Researcher: How does a nanobody grip a largely helical surface that mixes greasy side chains with polar groups, which need new partners when they lose water? The target is a bacterial DUF739 domain-containing protein.

Target sequence: MIDVAKLKGKIAEKGTSQVKLAKILNITPKTFYDKMKKGVFTNIEIEMLVKELDIKNPMEIFFAD

Starting nanobody: EVQLVESGGGVVQPGGSLRLSCAASGFTLSDYLMYWYRQAAGIERELIAAIMVLGLTVYVDSVKGRFTISRDNSENTMYLQMNSLRAEDTGLYYCARQRKKDVGITLDESLLSWGQGTLVTVSS

Predicted structure:
Amino acid sequence: MIDVAKLKGKIAEKGTSQVKLAKILNITPKTFYDKMKKGVFTNIEIEMLVKELDIKNPMEIFFAD
Amino acid sequence: EVQLVESGGGVVQPGGSLRLSCAASGFTLSDYLMYWYRQAAGIERELIAAIMVLGLTVYVDSVKGRFTISRDNSENTMYLQMNSLRAEDTGLYYCARQRKKDVGITLDESLLSWGQGTLVTVSS
């Protein structure tokens, strides 16, 4: 289960945007918004987000209870 | 077919170390999201660590800094190095594979392929 609220917090903390992250994942901003709304990303997309956002505790966001 | 065989469990004193192995056959281990779970008596299995396709490793807080997950592609084997073991680490340790490549992370145990487990006992 992905904690979208914490993910949004990391995006804001890093000073980036969903549009910029969509480009990094090679998907459209609409697709990125849909994934955020549903809370569903592939394992590859999760690895790329962890790297780009410098997330220190990925378990807390991407493997949430 | 797909098989996962855990080994390396045993009895150790608190503060000791063990290295668990998960030998995989029937698939290329590095192509899949791989997990370590553990199960103490009377408790449901719990995720403790994962290694992802591109090599990202993740841990639950209770093992972070003490356990290290790794893999050796030439041996098609995943490892769990367990240091500073505590009595509460006692349990049956399982490796698991996510059934499909490039799908979202799942903690639904019915969607994972499982080994039979190796027993770790930390005696105080």
């Amino acid at each position: 289960m992905i904690d979208v609220a914490k993910l949004k917090g990391k995006i804001a903390e890093k000073g980036t945007s969903q549009v910029k992250l969509a480009k990094i994942l090679n998907i459209t901003p609409k697709t990125f918004y849909d994934k955020m709304k549903k809370g569903v990303f592939t394992n590859i997309e999760i690895e790329m987000l962890v790297k780009e956002l410098d997330i220190k505790n990925p378990m807390e966001i991407f493997f949430a209870d | 077919e797909v098989q996962l065989v855990e080994s390396g469990g045993g009895v150790v004193q608190p503060g000791g170390s063990l290295r668990l192995s998960c030998a995989a056959s029937g698939f290329t281990l590095s192509d899949y999201l791989m997990y370590w779970y553990r199960q103490a008596a009377g408790i449901e299995r719990e995720l403790i660590a994962a290694i992802m396709v591109l090599g990202l490793t993740v841990y639950v807080d209770s093992v972070k800094g003490r356990f290290t997950i790794s893999r050796d592609n030439s041996e098609n084997t995943m490892y769990l190095q367990m240091n500073s073991l505590r009595a509460e680490d006692t349990g049956l340790y399982y490796c698991a594979r996510q059934r499909k490549k490039d799908v979202g992370i799942t903690l639904d145990e019915s969607l994972l392929s499982w080994g039979q487990g190796t027993l770790v006992t930390v005696s105080s």

Modeller: None of these binders has been made or assayed, so structures and outcomes alike are predictions. Numbering runs sequentially along each chain, without an antibody scheme. The starting nanobody has no reliably predicted binding position.

Researcher: Does L56V, in CDR2, weaken or strengthen binding?

Modeller: Neither, by prediction. Val56 rests against target Glu47 and hydrogen-bonds to it through its own backbone, but there are no dependable earlier contacts for comparison. Leu56 stays.

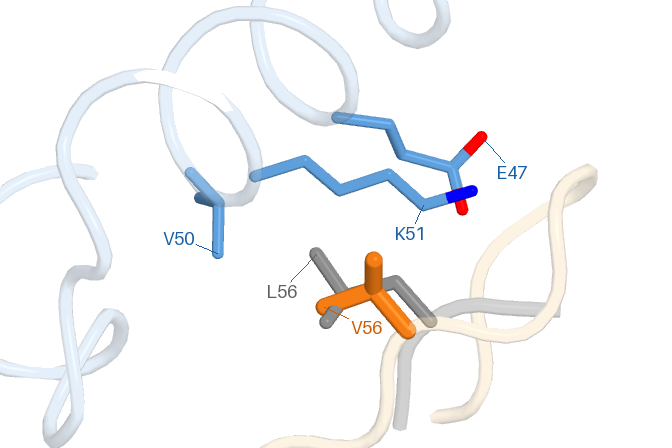
L56V near target Glu47, Val50 and Lys51, with the old side chain gray, the new one orange and target residues blue. Here and below, any dashes link polar atoms that lie close in one sampled model; the discussion ignores those that don't recur across predictions.

Researcher: If built, would I105P, in CDR3, beat the starting design?

Modeller: Most likely, yes, and it becomes the best design so far. A defined complex emerges, with Pro105 against target Ile46 and Phe63. Its ring may stiffen the loop while covering these hydrophobic side chains.

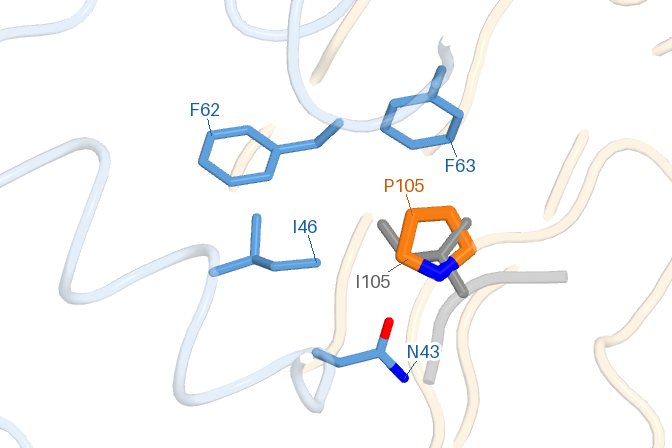
I105P beside target Asn43, Ile46, Phe62 and Phe63.

Researcher: Does A50R/V53I/L54Y/P105A leave affinity intact?

Modeller: No, predicted affinity drops sharply. Beforehand, binder Ala50 and Pro105 meet target Phe63, while Val53 and Leu54 lie against target Ile44. Afterwards, the binder cannot be placed reliably. Arginine may crowd a nonpolar patch, but no edit is isolated, and none is kept.

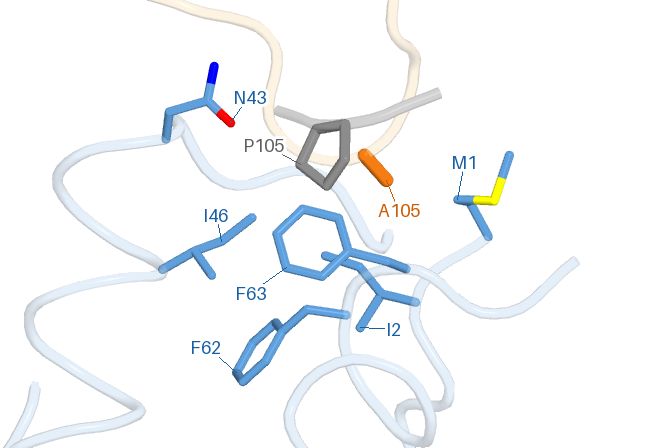
P105A with target Asn43, Ile46, Phe62 and Phe63.

Researcher: Imagine only L33N, in CDR1, added to the best design so far. How would affinity compare?

Modeller: It is predicted to be comparable, so Leu33 stays. Packing against target Asn43 becomes a hydrogen bond, plausibly an even trade. Binder Leu107 also gains target Phe63, while Val53 leaves target Asn43.

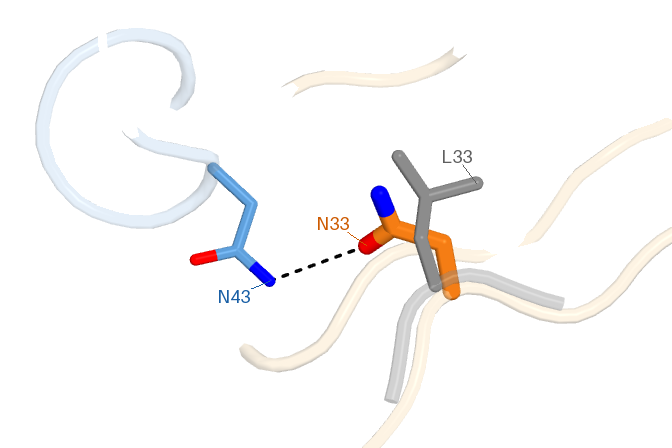
L33N beside target Asn43.

Researcher: Does G55Y/Y59V/D102H/P105L weaken or strengthen the association?

Modeller: It weakens the modelled association and is dropped. Tyr55 adds packing and hydrogen bonds with target Glu47 and Lys51, but Leu105 lacks proline's contact with target Ile46, which may outweigh that gain. Binder positions 59 and 102 make little contact either way.

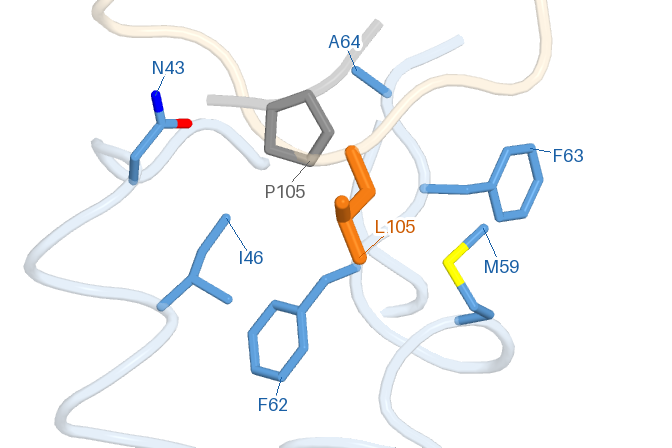
P105L near target Ile46, Met59, Phe62 and Phe63.

Researcher: Would L54H/G55K/L56W/P105M outdo the best design so far?

Modeller: Probably not; it is predicted to fall far short, with no trustworthy placement. Binder Leu54, Gly55 and Leu56 normally offer their backbone to target Glu47. Larger side chains might disturb that arrangement, though losing Pro105 could also matter.

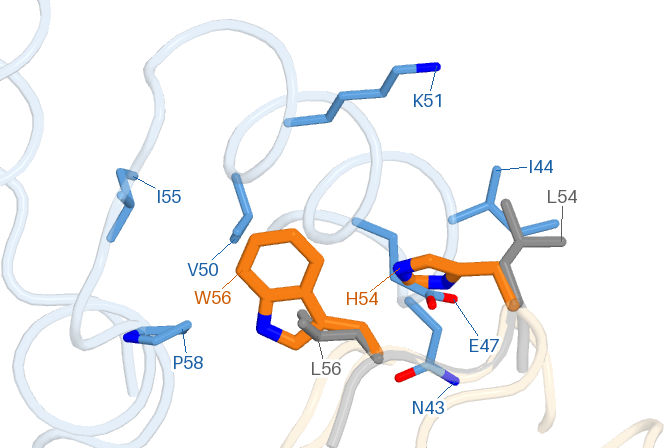
L56W and L54H overlaid on the earlier design's pose, near target Ile44, Glu47, Val50 and Pro58.

Researcher: Does V53I leave affinity unchanged?

Modeller: No, computed affinity increases, and the edit is carried forward. Ile53 keeps valine's packing on target Ile44 and backbone bond to Glu47, though not its contact with Asn43. Binder Leu33 gains target Phe63, and Val103 gains a backbone-to-backbone bond with target Asn43, while Leu107 leaves target Asp65. The extra carbon may help by reseating the loops.

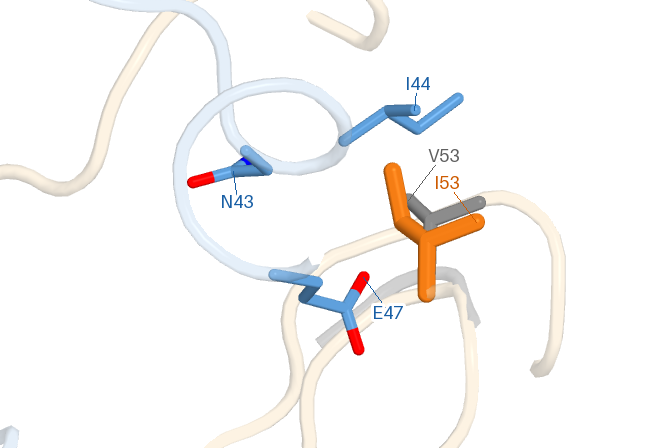
V53I with target Asn43, Ile44 and Glu47.

Researcher: Suppose G104Y is the only further edit. How does affinity compare?

Modeller: It is predicted to be lower, so Gly104 stays. Tyrosine reaches target Met1 and Val40 but gives up glycine's backbone hydrogen bond with target Phe41. The new packing alone apparently does not repay that loss.

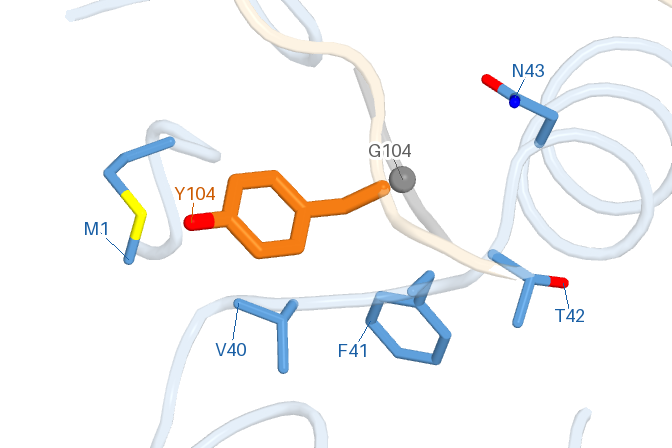
G104Y near target Met1, Val40 and Phe41.

Researcher: Does M52N strengthen or weaken binding?

Modeller: It greatly weakens predicted binding and is dropped. Met52 nestles among target Asn43, Ile46, Glu47 and Phe63, whereas asparagine yields no convincing complex. A short polar amide probably cannot fill the space that flexible, nonpolar methionine occupies.

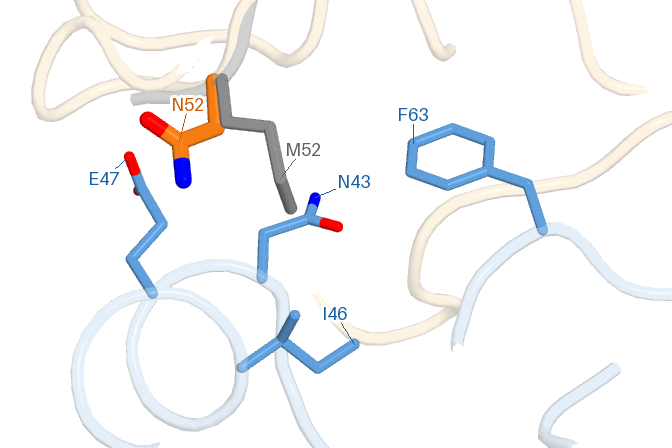
M52N overlaid on the earlier design's pose, with target Asn43, Ile46, Glu47 and Phe63.

Researcher: Would V103S/G104R/P105I/E109D beat the best design so far?

Modeller: Probably not; predicted binding is far weaker. Arg104 trades the backbone bond with target Phe41 for packing on Val40. Ser103 still bonds to target Asn43, Ile105 keeps proline's partners, and position 109 stays off the interface. Binder Asp102 even gains hydrogen bonds, so contacts explain this large drop poorly.

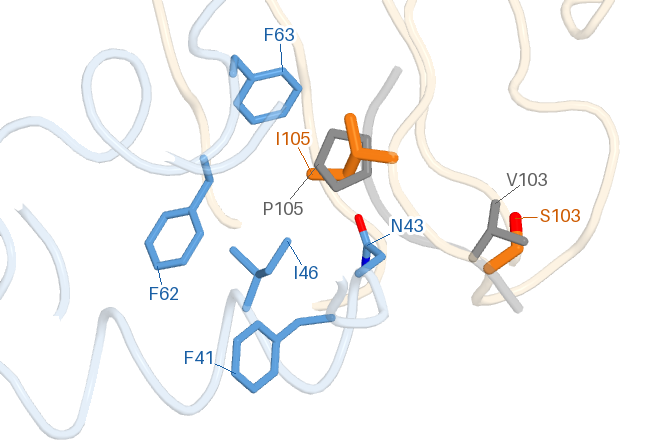
P105I and V103S near target Phe41, Asn43, Ile46 and Phe63.

Researcher: Is affinity unchanged by R99L/V103T/G104K/P105I?

Modeller: No, modelled affinity drops, and the variant is set aside. Thr103 and Ile105 preserve their predecessors' contacts, and position 99 has no lasting ones. Lys104 exchanges the bond with target Phe41 for contact with Val40. A looser loop without proline is one possible cause.

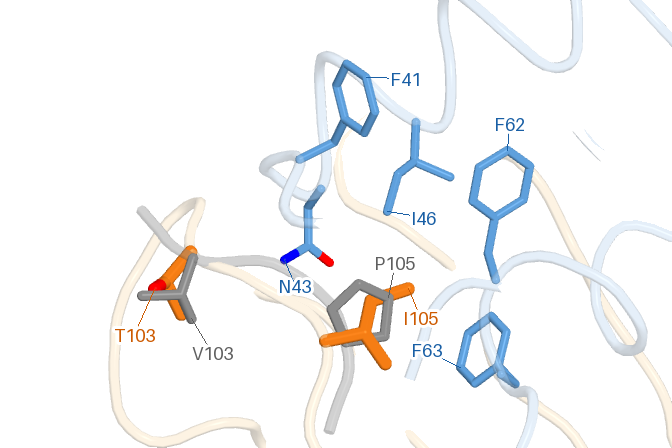
P105I and V103T near target Phe41, Asn43, Ile46 and Phe63.

Researcher: Picture the best design so far with D31N/R99N/D102N/G104R. Where would affinity stand?

Modeller: Higher, by prediction, and all these edits are carried forward. Where Asp102 only grazes target Thr42, Asn102 hydrogen-bonds to it and to the backbone of target Asn43 and Ile44, also packing against Ile44. An amide plausibly suits this start of a helix. Arg104 swaps the bond with target Phe41 for packing on Val40, and positions 31 and 99 make no lasting contact. No single edit can claim the gain.

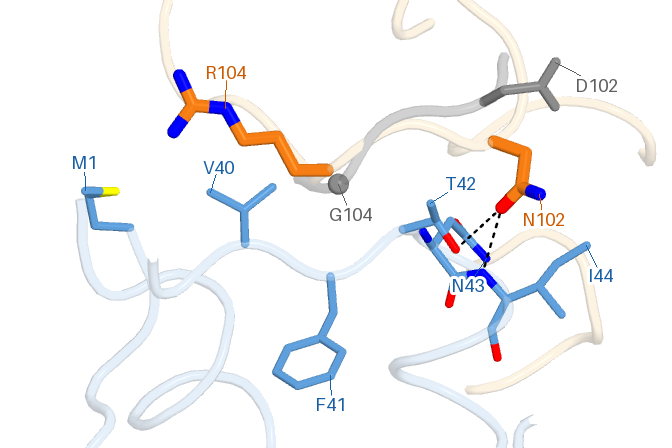
G104R and D102N with target Val40, Phe41, Thr42, Asn43 and Ile44.

Researcher: Does I53V/N102D/R104G/P105I weaken or strengthen the association?

Modeller: It weakens it greatly in the prediction and is dropped. Gly104 recovers its bond with target Phe41, but Asp102 loses asparagine's hydrogen bonds and Val53 lets go of target Asn43. Ile105 keeps proline's partners, while binder Leu33 and Met52 lose target Phe63. These losses may add up.

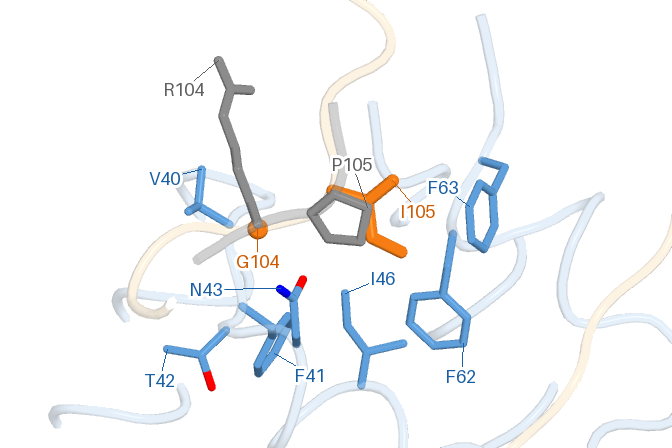
P105I and R104G near target Val40, Phe41, Ile46 and Phe63.

Researcher: Would P105I alone beat the best design so far?

Modeller: Probably not; it is expected to fall short. Isoleucine still meets target Ile46 and Phe63, but binder Leu33 loses target Phe63 and Leu56 loses target Pro58. This suggests that proline's shape helps seat the wider interface.

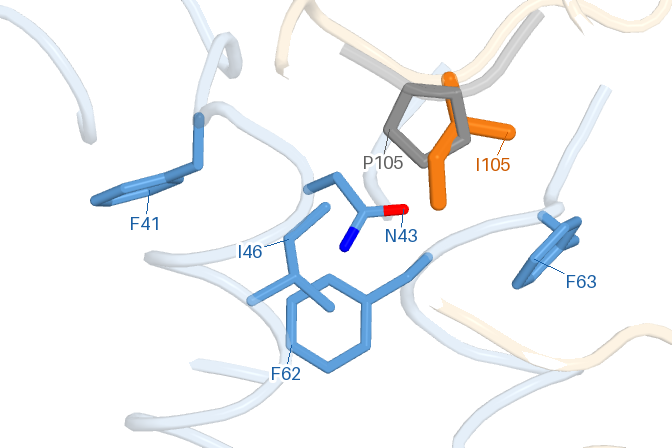
P105I beside target Ile46, Phe62 and Phe63.

Researcher: Does P105Q leave affinity intact?

Modeller: No, predicted affinity falls steeply, so Pro105 stays. Glutamine retains target Ile46 but loses Phe63, and hydrogen bonds from binder Ile53 and Asn102 to target Asn43 disappear. A flexible polar chain seems poorly suited to this hydrophobic patch.

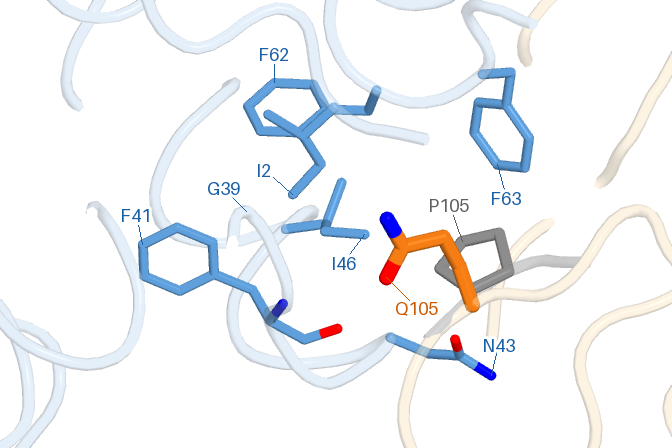
P105Q near target Phe41, Asn43, Ile46 and Phe63.

Researcher: With only N102W added, how would affinity compare?

Modeller: It is computed to be much lower, so Asn102 stays. Tryptophan still touches target Ile44 but loses asparagine's hydrogen bonds to target Thr42, Asn43 and Ile44. Neighbouring binder backbone gains bonds to Asn43, yet bulk apparently cannot replace the compact polar fit.

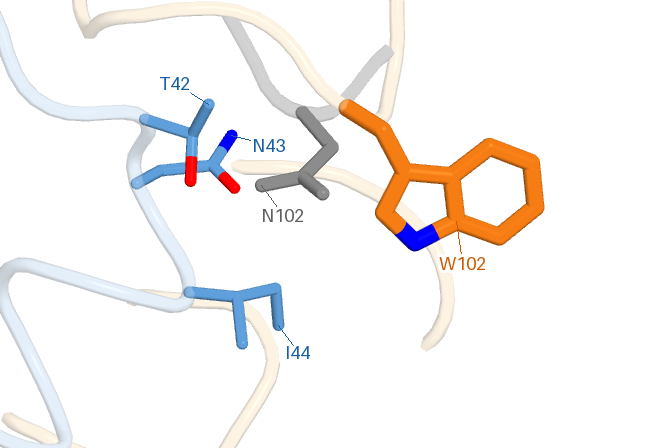
N102W with target Thr42, Asn43 and Ile44.

Researcher: Does N31D/K100R/V103S/P105I strengthen or weaken binding?

Modeller: It weakens predicted binding and is not kept. Ser103 adds a backbone bond to target Asn43, Ile105 additionally reaches target Phe62, and positions 31 and 100 remain unengaged. However, binder Ile53 loses its bond to Asn43 and Leu56 loses target Pro58, perhaps reflecting proline's removal again.

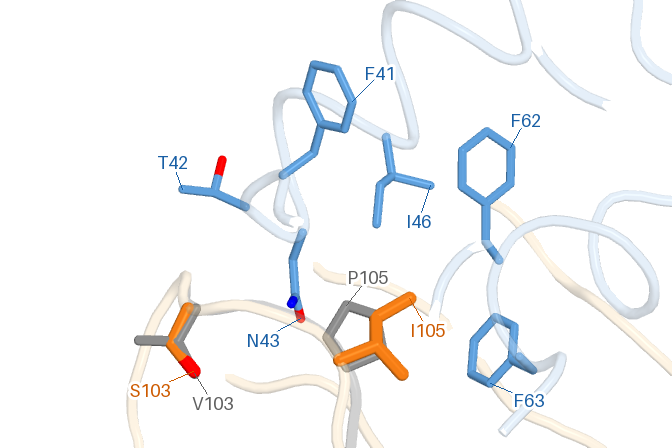
P105I and V103S with target Asn43, Ile46, Phe62 and Phe63.

Researcher: Would L56V, in this background, beat the best design so far?

Modeller: Probably not; they are predicted to be about even, so Leu56 stays. Valine keeps the backbone bond to target Glu47 and the packing on Glu47 and Val50. Leucine's reach to target Pro58 seems dispensable by itself.

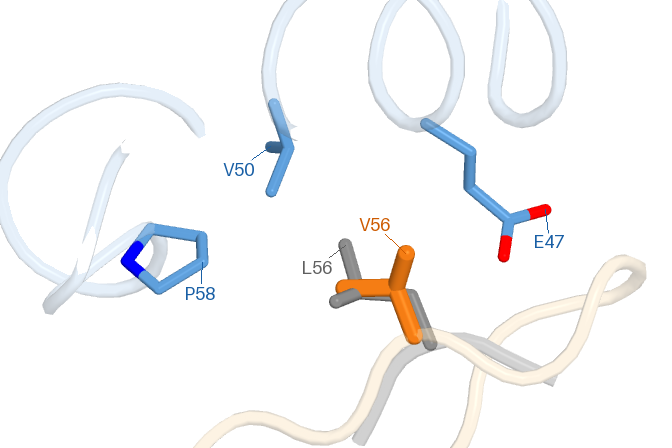
L56V beside target Glu47, Val50 and Pro58.

Researcher: Does L56P leave affinity as it is?

Modeller: No, predicted affinity drops sharply, and the binder's placement becomes uncertain. Proline lacks the backbone NH that Leu56 presumably donates to target Glu47, and it may also bend the loop. The edit is dropped.

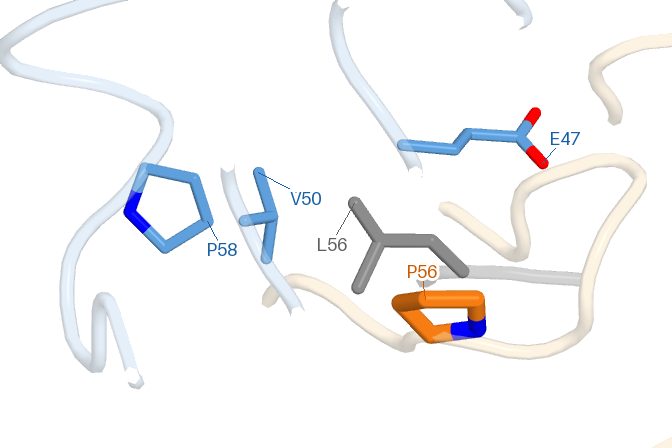
L56P near target Glu47, Val50 and Pro58.

Researcher: Which design is best overall?

Modeller: The one carrying D31N/V53I/R99N/D102N/G104R/I105P. It is predicted to bind far better than the start, with a confidently modelled interface.

Final sequence: EVQLVESGGGVVQPGGSLRLSCAASGFTLSNYLMYWYRQAAGIERELIAAIMILGLTVYVDSVKGRFTISRDNSENTMYLQMNSLRAEDTGLYYCARQNKKNVRPTLDESLLSWGQGTLVTVSS

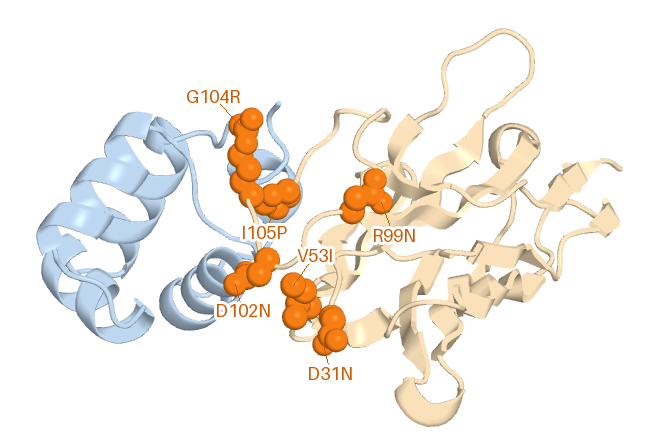
The final complex, with the target pale blue, the binder pale orange and side chains that differ from the start as orange spheres.

Researcher: What does this target want from a binder?

Modeller: The predictions favor nonpolar cover for target Ile46 and Phe63, supplied by binder Met52 and Pro105, with Leu33, Ala50, Val58 and Leu107 also surrounding Phe63. In CDR2, they favor a backbone at positions 53 to 56 that hydrogen-bonds to target Glu47, with isoleucine at 53 and leucine or valine at 56. In CDR3, they favor compact, polar Asn102 against target Thr42 to Ile44, and the backbone of binder Val103 paired with target Asn43.

They argue against asparagine at binder position 52, proline at 56, tryptophan at 102 and tyrosine at 104, where arginine is accommodated alongside other edits. They also favor keeping proline at 105, even over an isoleucine that touches the same target residues.